# Side-chain replacements in a nanobody against a DUF5666 domain-containing protein

The site on this DUF5666 domain-containing protein posed the problem of recognizing a largely nonpolar surface. It combined aliphatic and aromatic side chains on several strands with the chain's N-terminal loop, a few polar groups and a lysine. Burying such a surface is generally favorable, but greasy contacts have little directionality, and a binder must still settle into one orientation.

Target sequence: MALYQFKSIISNNIGDSATDVYTVPAAKKSIIIGCSIANITKGNLPAEVKLVKADATEIHLALSTKIKGGTTTDFLAGKKLVMEAGDKINITGKVANGLDCVLSVLEDVD

Starting nanobody (VHH) sequence: QVQLVESGGGLVQAGGSLRLSCAASGSTFISFQVGWYRQAPGKQRELVATIVLDIFTDYADSVKGRFTISRDNAKNTVYLQMNSLKPEDTAVYYCRHGVIGGRSNKDYWGQGTQVTVSS

Predicted structure:
Amino acid sequence: MALYQFKSIISNNIGDSATDVYTVPAAKKSIIIGCSIANITKGNLPAEVKLVKADATEIHLALSTKIKGGTTTDFLAGKKLVMEAGDKINITGKVANGLDCVLSVLEDVD
Amino acid sequence: QVQLVESGGGLVQAGGSLRLSCAASGSTFISFQVGWYRQAPGKQRELVATIVLDIFTDYADSVKGRFTISRDNAKNTVYLQMNSLKPEDTAVYYCRHGVIGGRSNKDYWGQGTQVTVSS
Repeated sequence: MALYQFKSIISNNIGDSATDVYTVPAAKKSIIIGCSIANITKGNLPAEVKLVKADATEIHLALSTKIKGGTTTDFLAGKKLVMEAGDKINITGKVANGLDCVLSVLEDVD
Repeated sequence: QVQLVESGGGLVQAGGSLRLSCAASGSTFISFQVGWYRQAPGKQRELVATIVLDIFTDYADSVKGRFTISRDNAKNTVYLQMNSLKPEDTAVYYCRHGVIGGRSNKDYWGQGTQVTVSS
């Protein structure tokens, strides 16, 4: 019987290279209940946010969402995202070290 | 300050049905995971049904197909519909509300409601 645990997954200084910030553990499921991305620079920055399925299918949660300098944007808008084993959250910015991300996750630990 | 009130227990003949309720009250409480547990005399408490948010449900093999857990977020209440009851289902039933994260030891428990299934 599956039991879930609430976790924060943090990734700091995300740059202009595609970055896998979270992968669902093998044989488990996860529910993402928050995805906050902060622009830690002074200028406006776009963020690309993808769900990458285990079979490599890519789904954009955001193609190029502009984040105002020094502010944070929630990329799930209060919705929940169910993820299966091997699924990933992938983030790409436009400048080195420009973004910080916090994921709020319910993760199957049994 | 969360209070859990179980109700709906009682005496029923084998093959009958009961619906248990677990109403949660208190300031600013939202449970991510709710479980129904039962404890028969002389046995360890066992998890029989669980619901995560209103998305995932799971059941012990002994109750699969007979019991259904559901949640009414507007009433802040979780239900356990128990059909095709057997004498082996006789126990005190408890609801457990898990709160945040890996702090399951901060779970809240109800006081329990007796279910007795006569043959």

All structures and outcomes here came from a structure prediction model, and real binding may differ. A script chose the replacements, and each candidate was built on the current lead and compared with it. Numbering is sequential along each chain and follows no antibody scheme.

## Leu53 to Trp

Binder Leu53, in CDR2, became tryptophan. The starting design had no reliable placement on the target, so the leucine had no assignable partners. The candidate scored below the start and was dropped. Its own placement was also uncertain, leaving no contacts to explain the result.

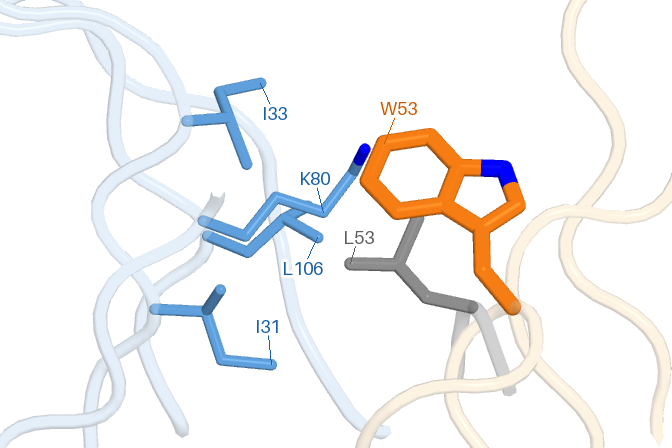
Leu53 to Trp near target Ile31, Ile33, Lys80 and Leu106, with the old side chain gray, the new one orange and target residues blue. Dashes in these pictures mark polar contacts in a single prediction; the text counts only contacts that most of the models share.

## Gly102 to Ser

Serine replaced binder Gly102 in CDR3, another residue without defined contacts. The calculation rated the two designs about equally, and the start remained the current lead. Adding a small polar side chain left the binding mode unresolved.

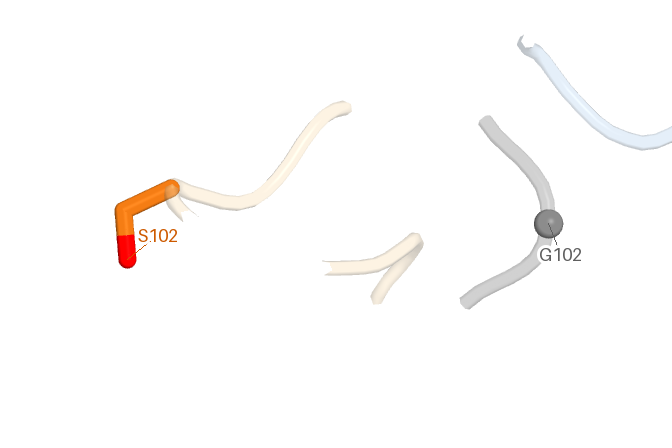
Gly102 to Ser, with the old binder laid onto the new pose and no target residue near enough to draw.

## Asn105 to Gln

Binder Asn105, also in CDR3 and without known partners, was lengthened to glutamine. This replacement was favored by the calculation and carried forward. The nanobody now took a credible pose, with Gln105 grazing target Tyr4, Gln5 and Phe6. The extra methylene may have brought the amide within reach of that strand, although such light contact was only a partial explanation.

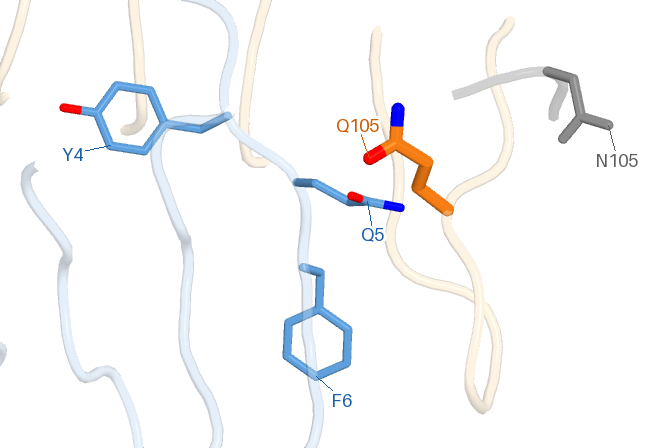
Asn105 to Gln beside target Tyr4, Gln5 and Phe6, with the old binder laid onto the new pose.

## Gln33 to Phe

Phenylalanine replaced binder Gln33 in CDR1, which lay against target Leu3 and hydrogen-bonded to the backbone of target Tyr4. The candidate was a far poorer predicted binder and was discarded. The model could no longer place it reliably. A phenyl ring could cover a leucine but offered no substitute for an amide, so a lost backbone hydrogen bond was a likely cause.

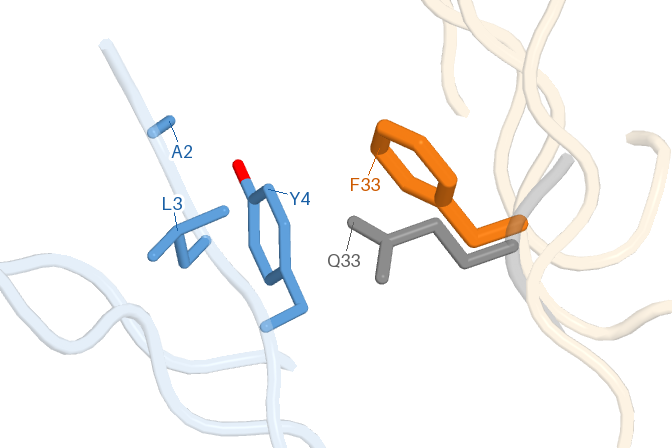
Gln33 to Phe beside target Ala2, Leu3 and Tyr4.

## Ile55 to Leu

Binder Ile55 in CDR2, which rested on target Ile31, was exchanged for its isomer leucine. The candidate scored above the current lead and took its place. Leu55 rested on the same target residue. With size and hydrophobicity conserved, moving the branch point away from the backbone may have eased the fit.

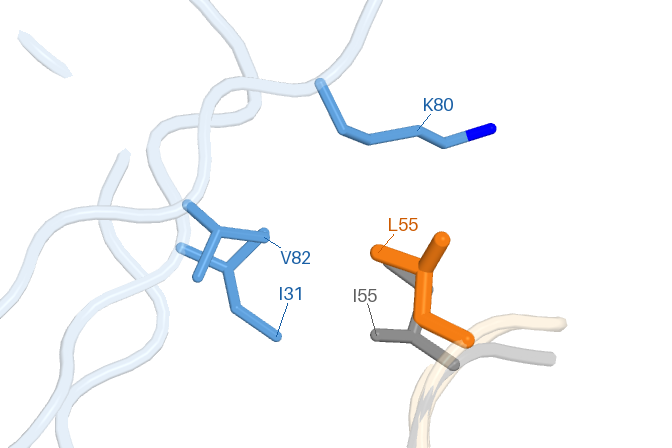
Ile55 to Leu near target Ile31, Lys80 and Val82.

## Phe29 to Tyr, Phe56 to Leu and Gln105 to Glu

This candidate altered each binder CDR. Phe29, with no consistent partner, became tyrosine; Phe56, which covered target Ile31 and Val82, became leucine; and Gln105, by now hydrogen-bonded to the backbone of target Phe6, became glutamate. The combination was computed to be strongly unfavorable and was not kept.

No dependable pose remained. Glutamate's charged side chain cannot donate a hydrogen bond as glutamine's can, and leucine offers less surface than phenylalanine. Either could have mattered, but the three effects were not separated.

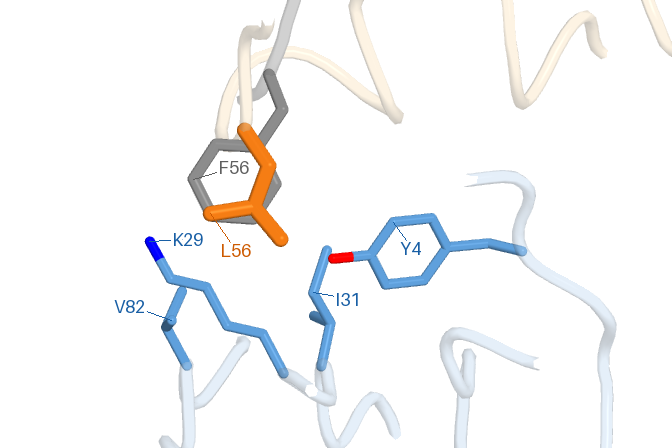
Phe56 to Leu among target Tyr4, Lys29, Ile31 and Val82.

## Leu55 to Asp, Gly102 to Ser and Arg103 to Lys

Aspartate replaced binder Leu55, which sat against target Ile31. In CDR3, Gly102 became serine and Arg103 became lysine; both had brushed target Phe6, and the arginine also target Ile10. The calculation disfavored the set, and the current lead stood.

Asp55 only grazed target Lys80, while Ser102 and Lys103 made no lasting contact. Elsewhere, binder Leu47 gained contact with target Ala2 and binder Gln105 bonded to the backbone of target Tyr4, but binder Asp58 lost its hydrogen bond to the backbone of target Ala2. A glancing approach between opposite charges may have been poor compensation for nonpolar packing, though the other changes could have contributed.

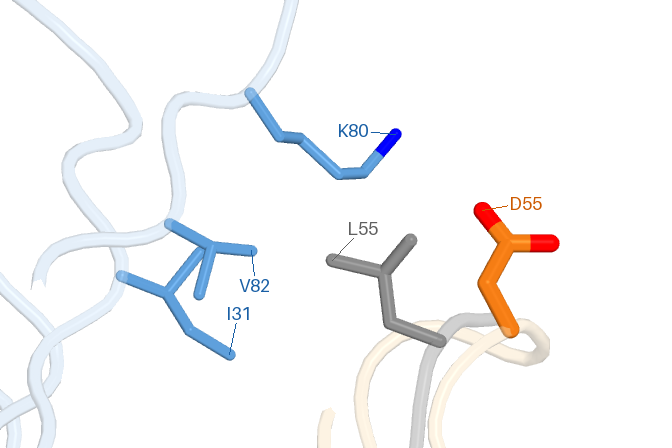
Leu55 to Asp near target Ile31, Lys80 and Val82.

## Phe32 to Ile, Leu53 to Met and Asp58 to Phe

Binder Phe32 in CDR1, lying on target Tyr4 and Leu106, became isoleucine. In CDR2, methionine replaced Leu53, which met target Ile31, Lys80 and Leu106. Phenylalanine replaced binder Asp58, which touched target Met1 and hydrogen-bonded to the backbone of target Ala2. The candidate scored far below the current lead and was set aside.

Its position on the target became uncertain. Reshaping two packing residues while removing a polar anchor probably disturbed too much at once, and no single replacement could be blamed.

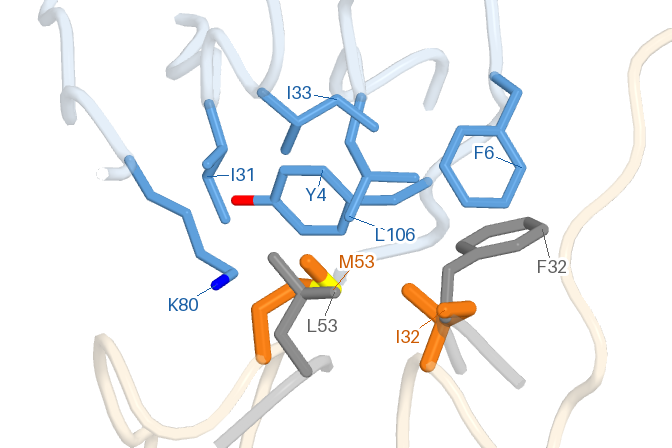
Leu53 to Met and Phe32 to Ile with target Tyr4, Phe6, Ile31, Ile33, Lys80 and Leu106.

## Gln33 to Ile

Binder Gln33, the partner of target Leu3 and the Tyr4 backbone, was changed to isoleucine. This was heavily disfavored by the calculation, so glutamine stayed. The variant found no convincing orientation. Since a compact aliphatic group fared as phenylalanine had, the missing amide seemed a better explanation than ring bulk alone.

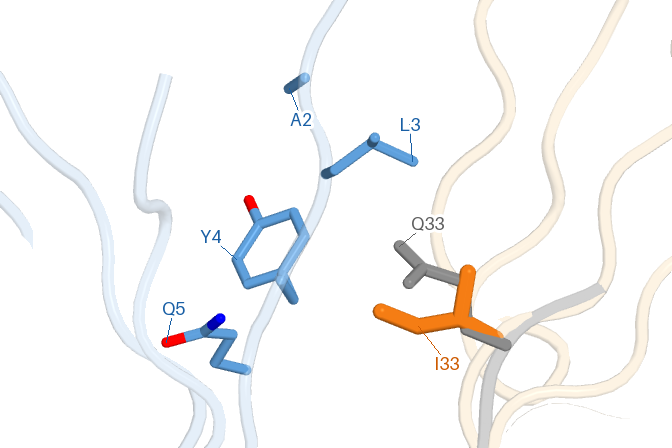
Gln33 to Ile, laid onto the earlier design's pose, beside target Ala2, Leu3, Tyr4 and Gln5.

## Gln33 to Trp

Tryptophan was placed at the same binder position, where glutamine contacted target Leu3 and bonded to the target backbone. The result was a much poorer predicted binder, which was dropped. It too lacked a trustworthy pose. Indole can donate a hydrogen bond, but its large, rigid frame presumably could not reproduce the geometry of a slender amide.

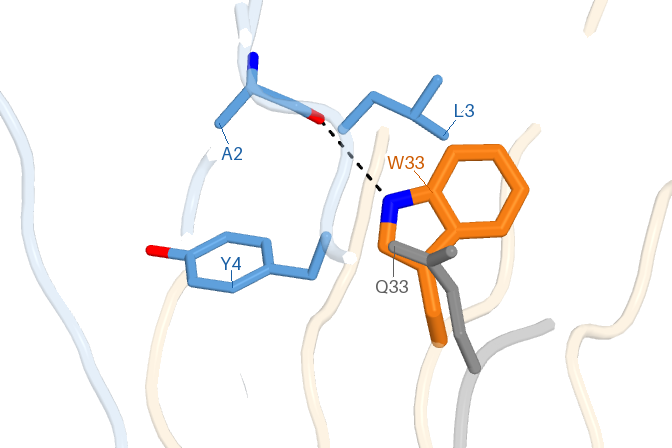
Gln33 to Trp beside target Ala2, Leu3 and Tyr4.

## Phe56 to Leu, Arg103 to Gly and Ser104 to Glu

Binder Phe56, on target Ile31 and Val82, became leucine. In CDR3, glycine replaced Arg103, which skimmed target Phe6 and Ile10, and glutamate replaced Ser104, which had no regular partner. The candidate scored about level with the current lead and was not adopted.

Leu56 lay against target Tyr4 and Ile31, and binder Val52 gained contact with target Ile31. Gly103 brushed target Phe6, while Glu104 made no stable contact. Leucine thus appeared tolerable at position 56 in this setting, perhaps because neighboring nonpolar groups repacked.

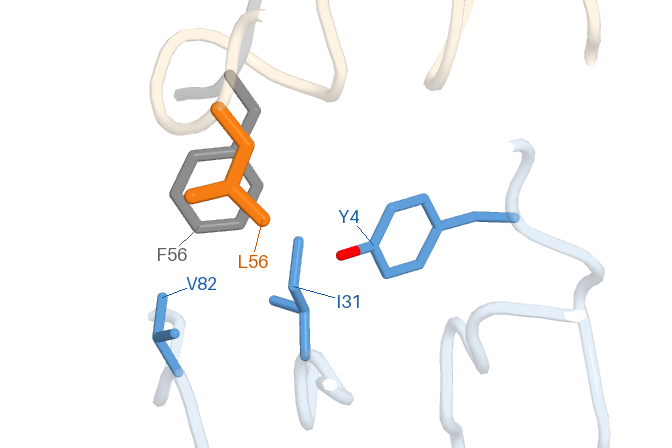
Phe56 to Leu with target Tyr4, Ile31 and Val82.

## Ile100 to Thr

Threonine replaced binder Ile100, a CDR3 residue pressed against target Phe6. The change was computed to be highly unfavorable and was rejected. No well-defined complex emerged. Threonine kept the branching but was smaller and carried a hydroxyl, suggesting that the target's aromatic ring needed fuller hydrocarbon cover.

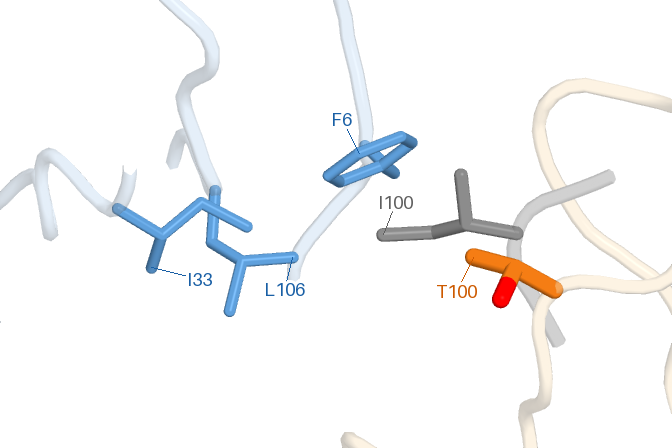
Ile100 to Thr near target Phe6, Ile33 and Leu106.

## Leu53 to Asn

Binder Leu53, nestled among target Ile31, Lys80 and Leu106, became asparagine. The candidate scored far below the current lead, so leucine was retained. The model lost confidence in the pose. An amide was probably costly to bury between aliphatic side chains. Together with the earlier tryptophan result, this suggested a preference for a nonpolar residue of moderate size.

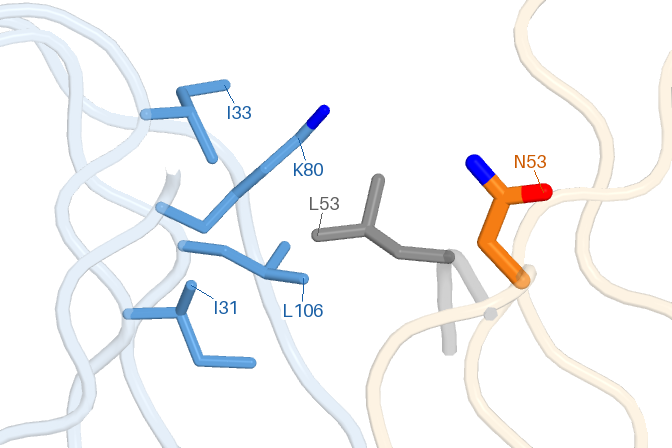
Leu53 to Asn among target Ile31, Ile33, Lys80 and Leu106.

## Arg103 to Asn

Asparagine replaced binder Arg103 in CDR3, which made only glancing contact with target Phe6 and Ile10. This gave a better predicted binder, which became the current lead. Asn103 lightly touched target Phe6 and Ser8. A short, neutral side chain may have suited this uncharged edge better than a long cation, but the sparse contacts did not establish why.

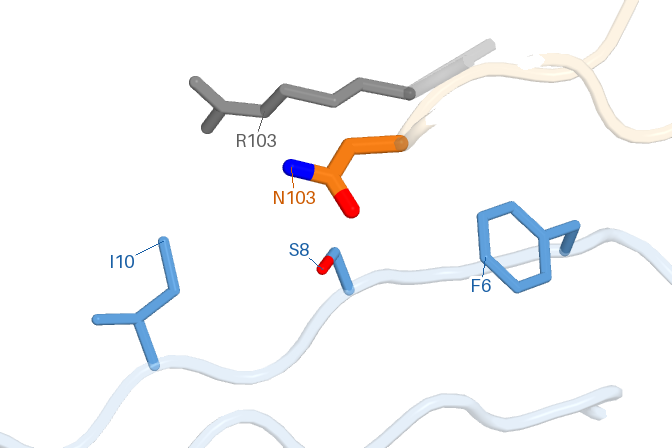
Arg103 to Asn near target Phe6, Ser8 and Ile10.

## Gln33 to Asn, Leu53 to Phe and Phe56 to Leu

Binder Gln33, lying on target Leu3 and Tyr4 and bonded to the latter's backbone, was shortened to asparagine. Binder Leu53, against target Ile31, Lys80 and Leu106, became phenylalanine. Binder Phe56, against target Tyr4, Ile31 and Val82, became leucine. The calculation strongly disfavored the combination, and none of it was kept.

The candidate could not be placed with confidence. The shorter amide may have fallen short of the backbone, and the ring at position 53 may have crowded its neighbors. Neither was tested alone.

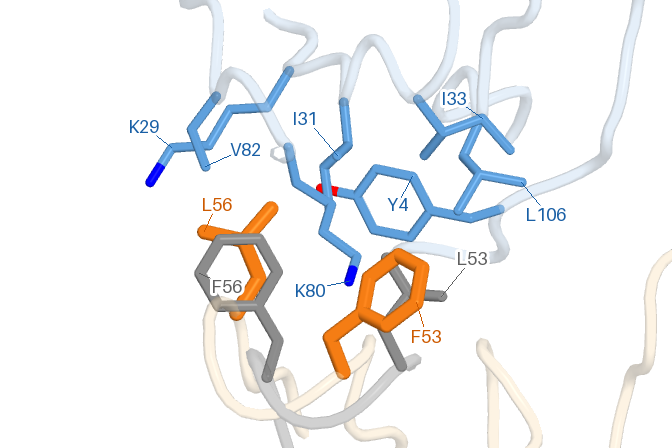
Leu53 to Phe and Phe56 to Leu with target Tyr4, Lys29, Ile31, Ile33, Lys80, Val82 and Leu106.

## Ser31 to Ala, Arg96 to Lys and Gly98 to Ser

Binder Ser31 in CDR1 became alanine, while Arg96 and Gly98 in CDR3 became lysine and serine. Only the arginine had a target contact, a faint one with Leu3. The set was computed to be favorable and was carried forward. None of the new residues touched the target consistently, so contacts did not explain the gain. An effect on loop shape was possible, but could not be assigned to any one replacement.

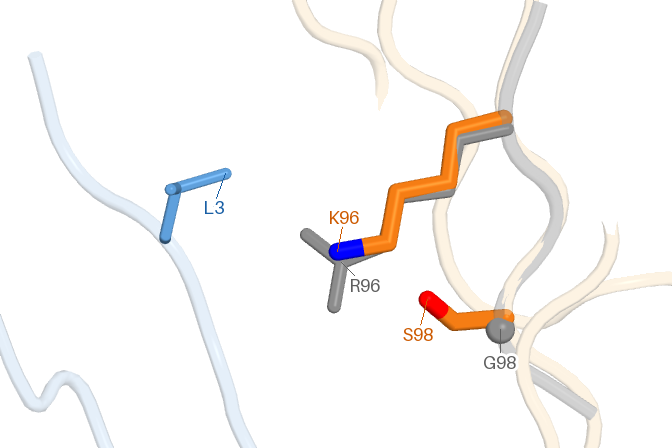
Arg96 to Lys and Gly98 to Ser near target Leu3.

## The resulting design

The best design overall was this last candidate: QVQLVESGGGLVQAGGSLRLSCAASGSTFIAFQVGWYRQAPGKQRELVATIVLDLFTDYADSVKGRFTISRDNAKNTVYLQMNSLKPEDTAVYYCKHSVIGGNSQKDYWGQGTQVTVSS

It carried Ser31 to Ala, Ile55 to Leu, Arg96 to Lys, Gly98 to Ser, Arg103 to Asn and Asn105 to Gln. It scored far above the start, and its interface was predicted with confidence.

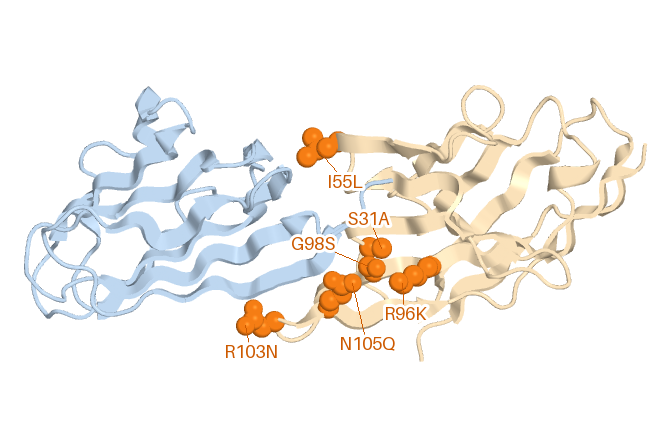
The whole final complex, with the target pale blue, the binder pale orange and side chains that differ from the start as orange spheres.

## What the predictions favored

The predictions favored fitted nonpolar side chains over the target's strands. In CDR2, binder Leu53, Leu55 and Phe56 surrounded target Ile31, with the leucines also meeting target Lys80 and the phenylalanine target Tyr4 and Val82. Leucine was preferred to tryptophan or asparagine at position 53 and to isoleucine at 55, and was tolerated at 56 in one combination. Binder Phe32 covered target Tyr4, Phe6 and Leu106, and binder Ile100 supplied hydrocarbon against target Phe6. Binder Val52 on target Tyr4, and framework Leu47 on target Met1 and Leu3, completed the packing but were never varied.

Hydrogen bonds to the target's N-terminal backbone probably set the orientation: binder Asp58 to target Ala2, binder Gln33 to target Tyr4, and binder Gln105 to target Phe6. Single replacements supported glutamine at both 33 and 105, along with asparagine at the peripheral position 103. The evidence for binder Phe32 and Asp58 rested on their contacts and one combined change.

The calculations argued most clearly against hydrophobic or aromatic substitutes for binder Gln33 and against small polar residues at 53 or 100. Less directly, they discouraged negative charge at 55 or 105. Even on this greasy site, they favored keeping polar groups where the target's backbone was available and matching its nonpolar side chains in both size and shape.